The target was a carrier domain-containing protein from Actinomycetes: MDHVCDDPQGEHSVTTSERPPGPAPLAPPDEERVLAEIAALIVEVLGDYAPDPAEIRPETLFGDDLELESIDLVMLSGRLQERYGEQVNFAEFVASLEIDEVIELSVGRLVDHVLHSLGAAPEAGATPWS

The starting binder was a nanobody, numbered sequentially along its chain: QVQLVESGGGLVQAGGSLRLSCAASGFTISDYEMAWFRRAPGKEREFVAAISKRRGTTFYTDSVKGRFTISRDHAKNTVSLQMNSLRPEDTAVYYCAASDNYLGLFQGYDYWGQGTRVTVSA

Predicted structure:
């Protein structure tokens, strides 16, 4: 049952996106979209040293593959917070990792971190206490 | 075998300048992220500046931006900190540090010098 027709403009499962300015339609899965967004941020941070964004994959390592350095991660963390909000704190996440985990840190780990920080468990709504 | 030795500290009046130097031995500085930290009397050690190992990109704490410049000299295997427009609150023991972890700012620095004392008088 849709209880939302109470929006000032009515909600609308109509086909067009005449709705309030929300996020873009979800044509690709959330994971693929977040990967593409993160790849673009990585390219912005690394500049001339960055690979093509399409070559950045979940298994891509920040250290061995991207040759990322501490200062790059400071910039990336700030860009992530601007894009996704303060609940995404990649710098704090990295600071908590053990050395072996830092050596093997992949872009996919960042994608997962962003998705979990945004609460990417949609329709469940209810939180299981654990 | 890895050793970092700072020099160049001293007494200077506010508004003055000093140049600190850190001589590294037992490793090549281009393989390490290098940084300067400082510890003021009664305070904890705080980050001042870093220079990345691969690209030489620099990063500074806000209170020193525009006044301090970190640089490195590969031929002498040294890293330096040029400190201009010094203020009494810059008074501290300054430490050179090195990390071979590619995320040293987040994971910590493994090698430290003994420090050089800087005193800025009003």
């Amino acid at each position: 049952m849709d209880h939302v027709c109470d929006d000032p403009q009515g909600e609308h499962s109509v086909t067009t996106s005449e709705r309030p300015p929300g996020p873009a339609p979800l044509a690709p899965p959330d994971e693929e979209r977040v990967l593409a967004e993160i790849a673009a941020l990585i390219v912005e941070v690394l500049g001339d040293y960055a690979p093509d964004p399409a070559e950045i994959r979940p298994e891509t390592l920040f250290g061995d593959d991207l040759e990322l350095e501490s200062i790059d991660l400071v910039m990336l963390s700030g860009r992530l917070q601007e894009r996704y909000g303060e609940q995404v704190n990649f710098a704090e996440f990295v600071a908590s990792l053990e050395i072996d985990e830092v050596i093997e840190l992949s872009v996919g780990r960042l994608v997962d971190h962003v998705l979990h920080s945004l609460g990417a468990a949609p329709e469940a709504g209810a939180t299981p206490w654990s | 075998q890895v050793q970092l030795v700072e020099s160049g500290g001293g007494l200077v009046q506010a508004g003055g300048s000093l140049r600190l130097s850190c001589a590294a031995s037992g490793f090549t500085i281009s393989d390490y992220e290098m940084a300067w930290f400082r510890r003021a009397p009664g305070k904890e050690r705080e980050f001042v500046a870093a220079i990345s190992k691969r690209r030489g990109t620099t990063f500074y704490t806000d209170s020193v931006k525009g006044r301090f410049t970190i640089s490195r000299d590969h031929a002498k295997n040294t890293v330096s900190l040029q400190m201009n427009s010094l203020r009494p609150e810059d008074t501290a023991v300054y430490y050179c540090a090195a990390s071979d972890n590619y995320l040293g700012l987040f994971q910590g620095y493994d090698y430290w010098g003994q420090g050089t004392r800087v005193t800025v008088s009003a």

All structures and outcomes described here were predicted by computation, and no binding was measured.

The first step combined T57A in CDR2 with L103W in CDR3. Binder Thr57 had rested on target Ile71, and Leu103 on target Leu73 and Val102. The variant ranked lower than the start, which remained the template. Ala57 still met Ile71, while the tryptophan spread over a wider target patch that included Phe62 and Ser70. Binder Tyr102 lost its contact with Phe62 and its hydrogen bonds to the target backbone, suggesting crowding by the indole, although neither mutation was tested alone.

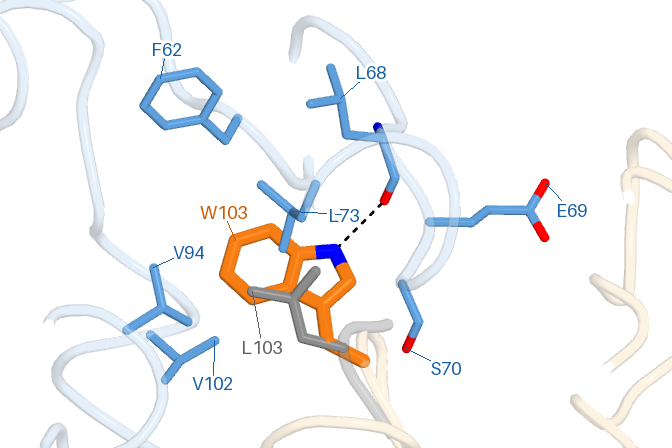
L103W near target Phe62, Ser70, Leu73 and Val102, with the old side chain gray, the new one orange and target residues blue. These views use one predicted model apiece and draw its polar contacts as dashes; the text counts only contacts that most of the models share.

The second step, T57M, replaced only the threonine lying against target Ile71. Predicted binding was stronger, and this variant became the template. Met57 touched both Ile71 and target Asp72, probably because its longer, flexible side chain could follow the helix surface farther.

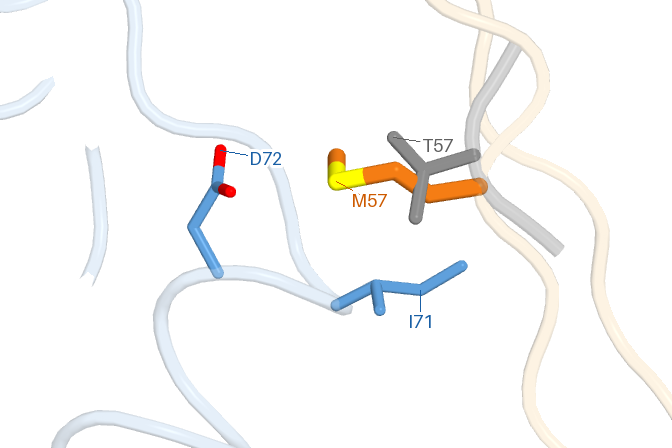
T57M beside target Ile71 and Asp72.

Next, F106T changed a CDR3 ring that lay against target Ser70, Leu73, Val74, Ala91 and Val94. The result was a large predicted loss. Threonine only grazed Ser70, Leu73 and Ala91, and was presumably too short and polar to cover this mostly hydrophobic surface between helices.

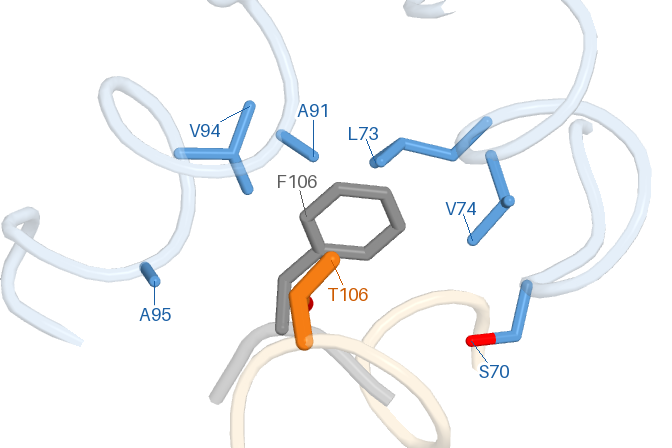
F106T among target Ser70, Leu73, Val74, Ala91 and Val94.

The CDR2 mutations R55P and T58R came together. Arg55 had leaned on target Tyr49 and formed a salt bridge with target Asp72, whereas Thr58 had only brushed target Ile71. The pair ranked far lower. Pro55 scarcely reached Tyr49, and Arg58 found no lasting partner. The missing salt bridge was a plausible cause, but backbone restriction by proline or the mutation at 58 could also have contributed.

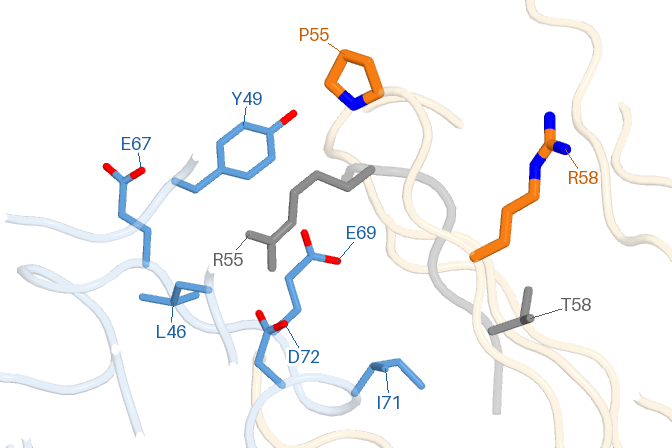
R55P and T58R with target Tyr49, Glu69, Ile71 and Asp72.

K53L altered a CDR2 lysine whose backbone formed a hydrogen bond with target Glu69. Predicted binding was much weaker. Leucine kept that bond and lay against Glu69, but binder Tyr102 lost touch with target Phe62 and Gly63. The lysine's positive charge may have suited this acidic region even without a salt bridge.

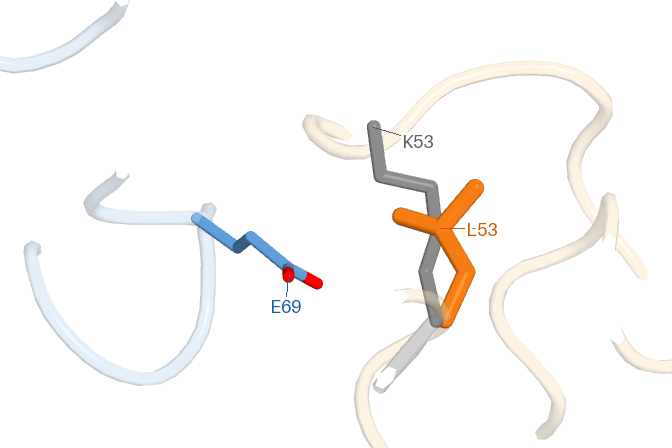
K53L next to target Glu69.

In CDR3, Q107S shortened a glutamine that hydrogen-bonded to the target backbone at Val94 and Leu97 and touched target Val102. A large predicted loss followed. Serine made no stable contact with the target, so a polar group apparently needed glutamine's reach to be useful here.

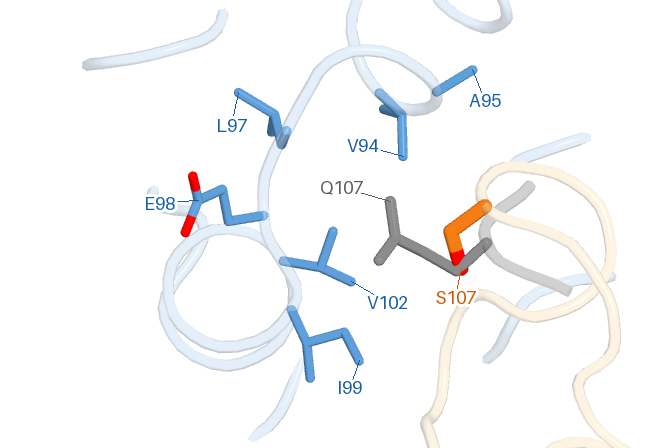
Q107S with target Val94, Leu97 and Val102.

R55H exchanged the arginine that contacted target Tyr49 and paired with target Asp72. This variant ranked far below the template. Histidine still lay against Tyr49, but the salt bridge was gone. Since the proline variant had also lost it, a long, positively charged side chain seemed to matter more than contact with the tyrosine alone.

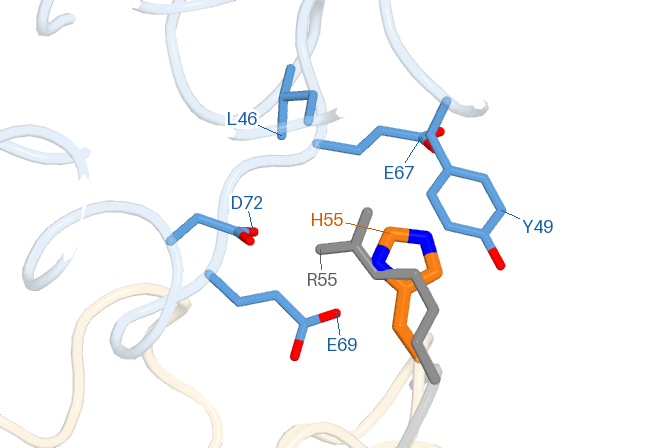
R55H near target Tyr49, Glu69 and Asp72.

The next step paired N101R with Y102L in CDR3. Asn101 had only skimmed target Ile99 and Val102. Tyr102 had contacted target Phe62, Gly63 and Val102, with hydrogen bonds to the backbones of target Ser70 and Val102. Predicted binding weakened sharply. Arg101 hardly met Ile99, Leu102 touched only target Ile103, and binder Gln107 lost its bonds to the target backbone. The loop had probably slipped, though either mutation could have been responsible.

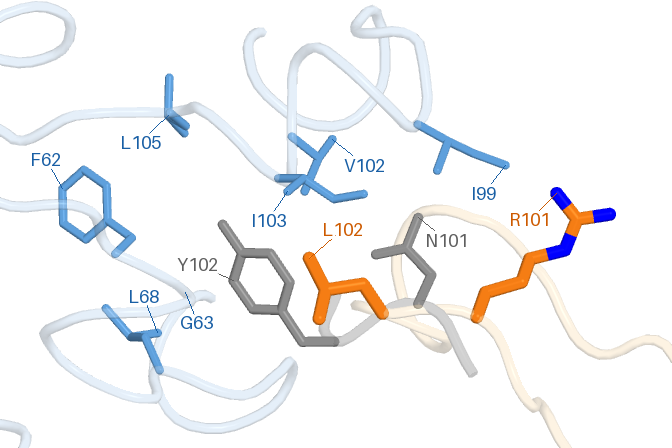
N101R and Y102L with target Phe62, Gly63, Ile99, Val102 and Ile103.

K53A trimmed the lysine whose main chain bonded to target Glu69. The variant ranked lower. That hydrogen bond again survived, while binder Met57 and Tyr102 each gave up target contacts. Both a small and a large neutral replacement had now fallen short, which pointed to a role for the charge.

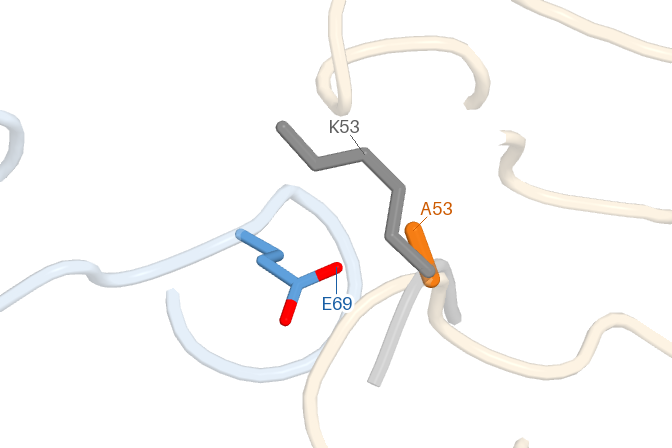
K53A beside target Glu69.

G104H and Q107D were then introduced in CDR3. The backbone of Gly104 had bonded to target Ser70, and Gln107 to the target main chain at Val94 and Leu97. The predicted loss was large. No reliable pose emerged, so contacts could not explain it. Bulk at 104 and a shorter, acidic residue at 107 were both possible causes.

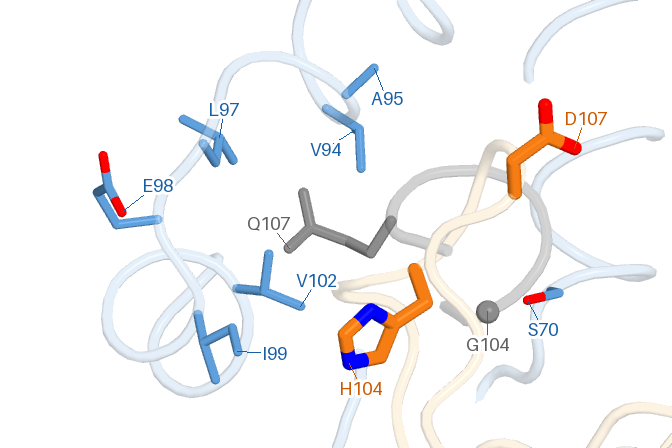
G104H and Q107D laid onto the template's pose, near target Ser70, Val94 and Leu97.

Another step joined F59L in CDR2 to G104D. Phe59 had covered target Ile71 and Val74, while Gly104 bonded to target Ser70. This design ranked far lower. Both new residues preserved those contacts, which left the result unexplained locally. An added carboxylate may have been unwelcome so near target Glu69, but this step could not separate the mutations.

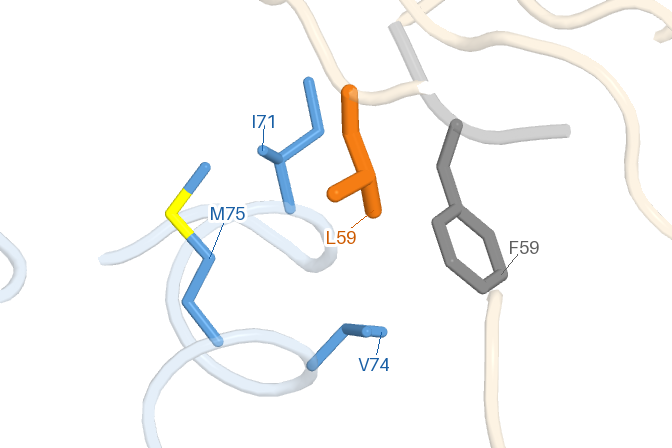
F59L against target Ile71, Val74 and Met75.

D31T and Y102I changed a CDR1 aspartate with no consistent target contact and the tyrosine seated on target Phe62, Gly63 and Val102. Predicted binding was essentially unchanged. Thr31 stayed off the interface. Ile102 lost the hydrogen bond to Val102 but kept the packing and the main-chain bond with target Ser70, and also touched target Leu68 and Leu73. An aromatic ring thus appeared dispensable, provided the residue stayed in place.

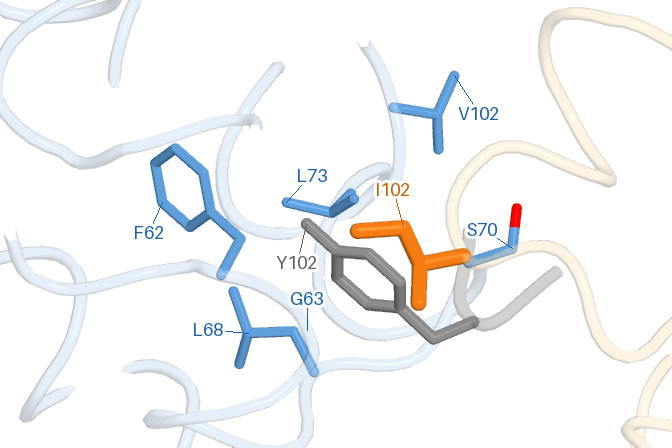
Y102I, with the old binder laid onto the new pose, among target Phe62, Gly63, Leu68, Ser70, Leu73 and Val102.

F106V placed a small hydrophobic residue where the ring had spanned target Ser70, Leu73, Val74, Ala91 and Val94. Predicted binding was far weaker. Valine reached only target Val94 and Ala95. Taken with the threonine variant, this implied that the site required size as well as nonpolar character.

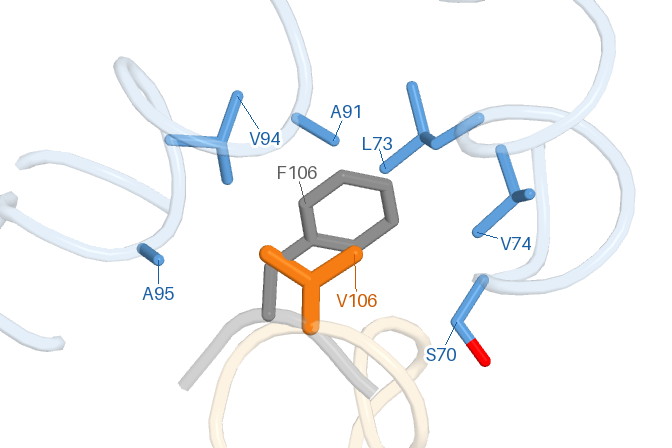
F106V with target Leu73, Val74, Ala91, Val94 and Ala95.

In CDR1, E33H replaced a glutamate hydrogen-bonded to target Ser70. It ranked much lower. The binder could not be placed with confidence, so loss of that bond remained only a possible explanation.

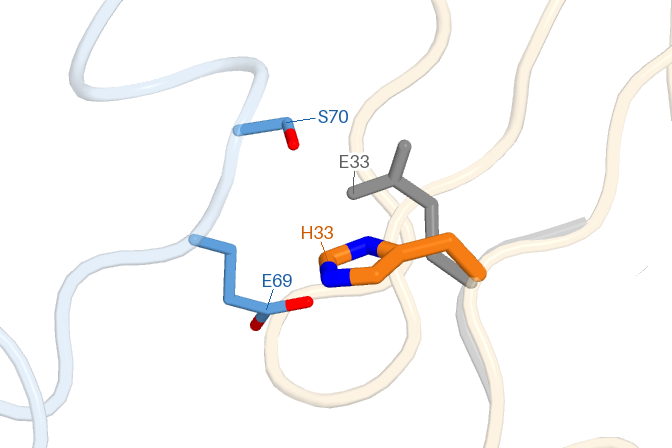
E33H laid onto the template's pose, beside target Glu69 and Ser70.

I29F was then combined with F59L. Ile29, in CDR1, had made no persistent target contact, and Phe59 had rested on target Ile71 and Val74. The pair brought a predicted gain and joined Met57 in the template. Phe29 remained off the interface and Leu59 kept the same partners, while binder Glu33 shifted its hydrogen bond to the backbone of target Ser70. These contacts did not clearly explain the gain or assign it to either mutation. They did show that Leu59 could be accommodated, making G104D the likelier source of the earlier loss.

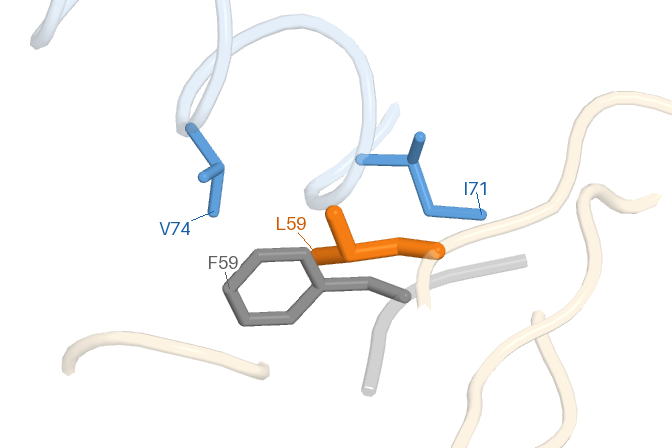
F59L beside target Ile71 and Val74.

G104A added a methyl group to the glycine whose backbone bonded to target Ser70. The variant ranked higher and became the template. Ala104 kept the bond, and binder Met57 regained a contact with target Ile71 that had lapsed in the preceding step. Alanine added no contact of its own, so it may have steadied the loop without the bulk of histidine or the charge of aspartate.

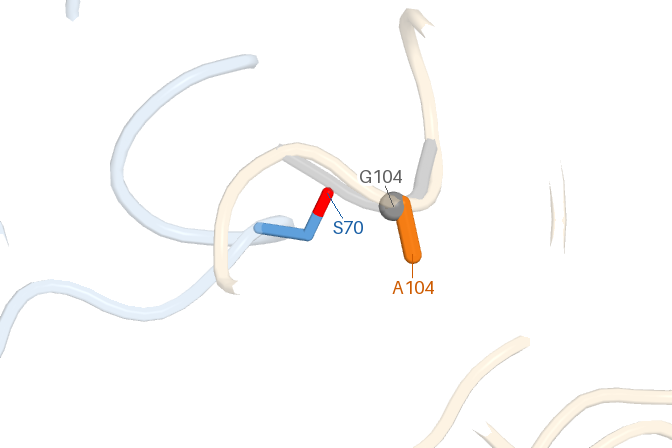
G104A next to target Ser70.

S52E lengthened a CDR2 serine that lightly touched target Glu69 and Ile71. The ranking was about level, and the mutation was not retained. Glu52 packed against both residues but brought its negative charge close to target Glu69 and Asp72, so repulsion may have offset the added contact.

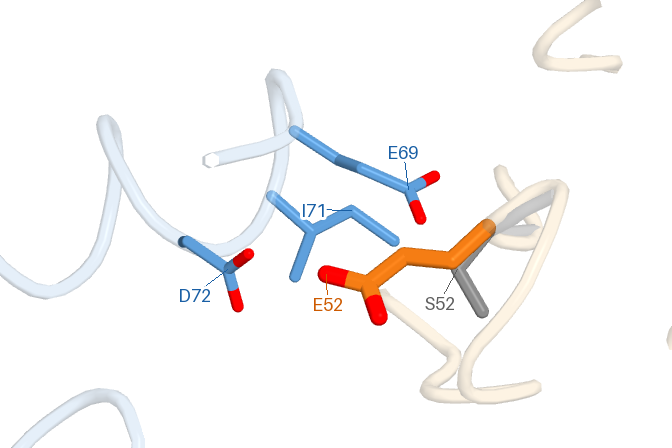
S52E with target Glu69, Ile71 and Asp72.

The best design of the series carried I29F, T57M, F59L and G104A, and ranked far above the start with a confidently predicted interface: QVQLVESGGGLVQAGGSLRLSCAASGFTFSDYEMAWFRRAPGKEREFVAAISKRRGMTLYTDSVKGRFTISRDHAKNTVSLQMNSLRPEDTAVYYCAASDNYLALFQGYDYWGQGTRVTVSA

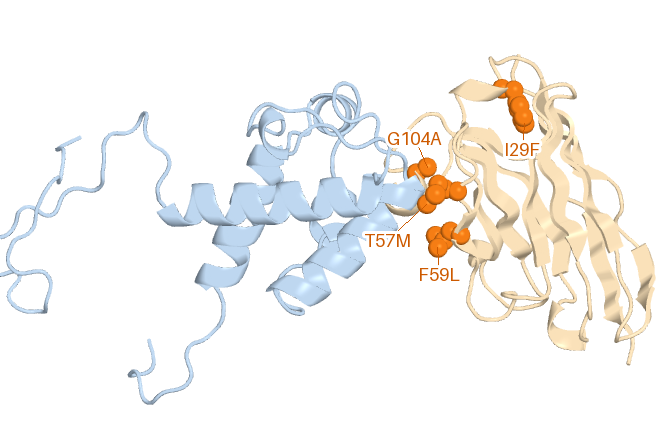
The final complex, with the target pale blue, the binder pale orange and side chains that differ from the start as orange spheres.

Overall, the predictions favored a binder whose CDR3 hydrogen-bonded to target Ser70 through the backbone of positions 102, 104 and 105 while covering the neighboring hydrophobic surface. That arrangement was best served by a large nonpolar ring at 106, tyrosine or isoleucine at 102, alanine at 104, and a glutamine at 107 long enough to reach the target backbone. Leu103 was retained against target Leu73, Val94 and Val102. In CDR2, the predictions favored Lys53 near target Glu69 and Arg55 paired with target Asp72, with the nonpolar Met57 and Leu59 over target Ile71, Val74 and Met75. In CDR1, Glu33 was preferred to histidine beside target Ser70, despite the nearby negative charge. The clearest changes to avoid were shortening binder residues 106 or 107 and removing the positive charge at 53 or 55. Tryptophan at 103 and bulky or acidic residues at 104 also looked unfavorable, though only on the evidence of paired mutations.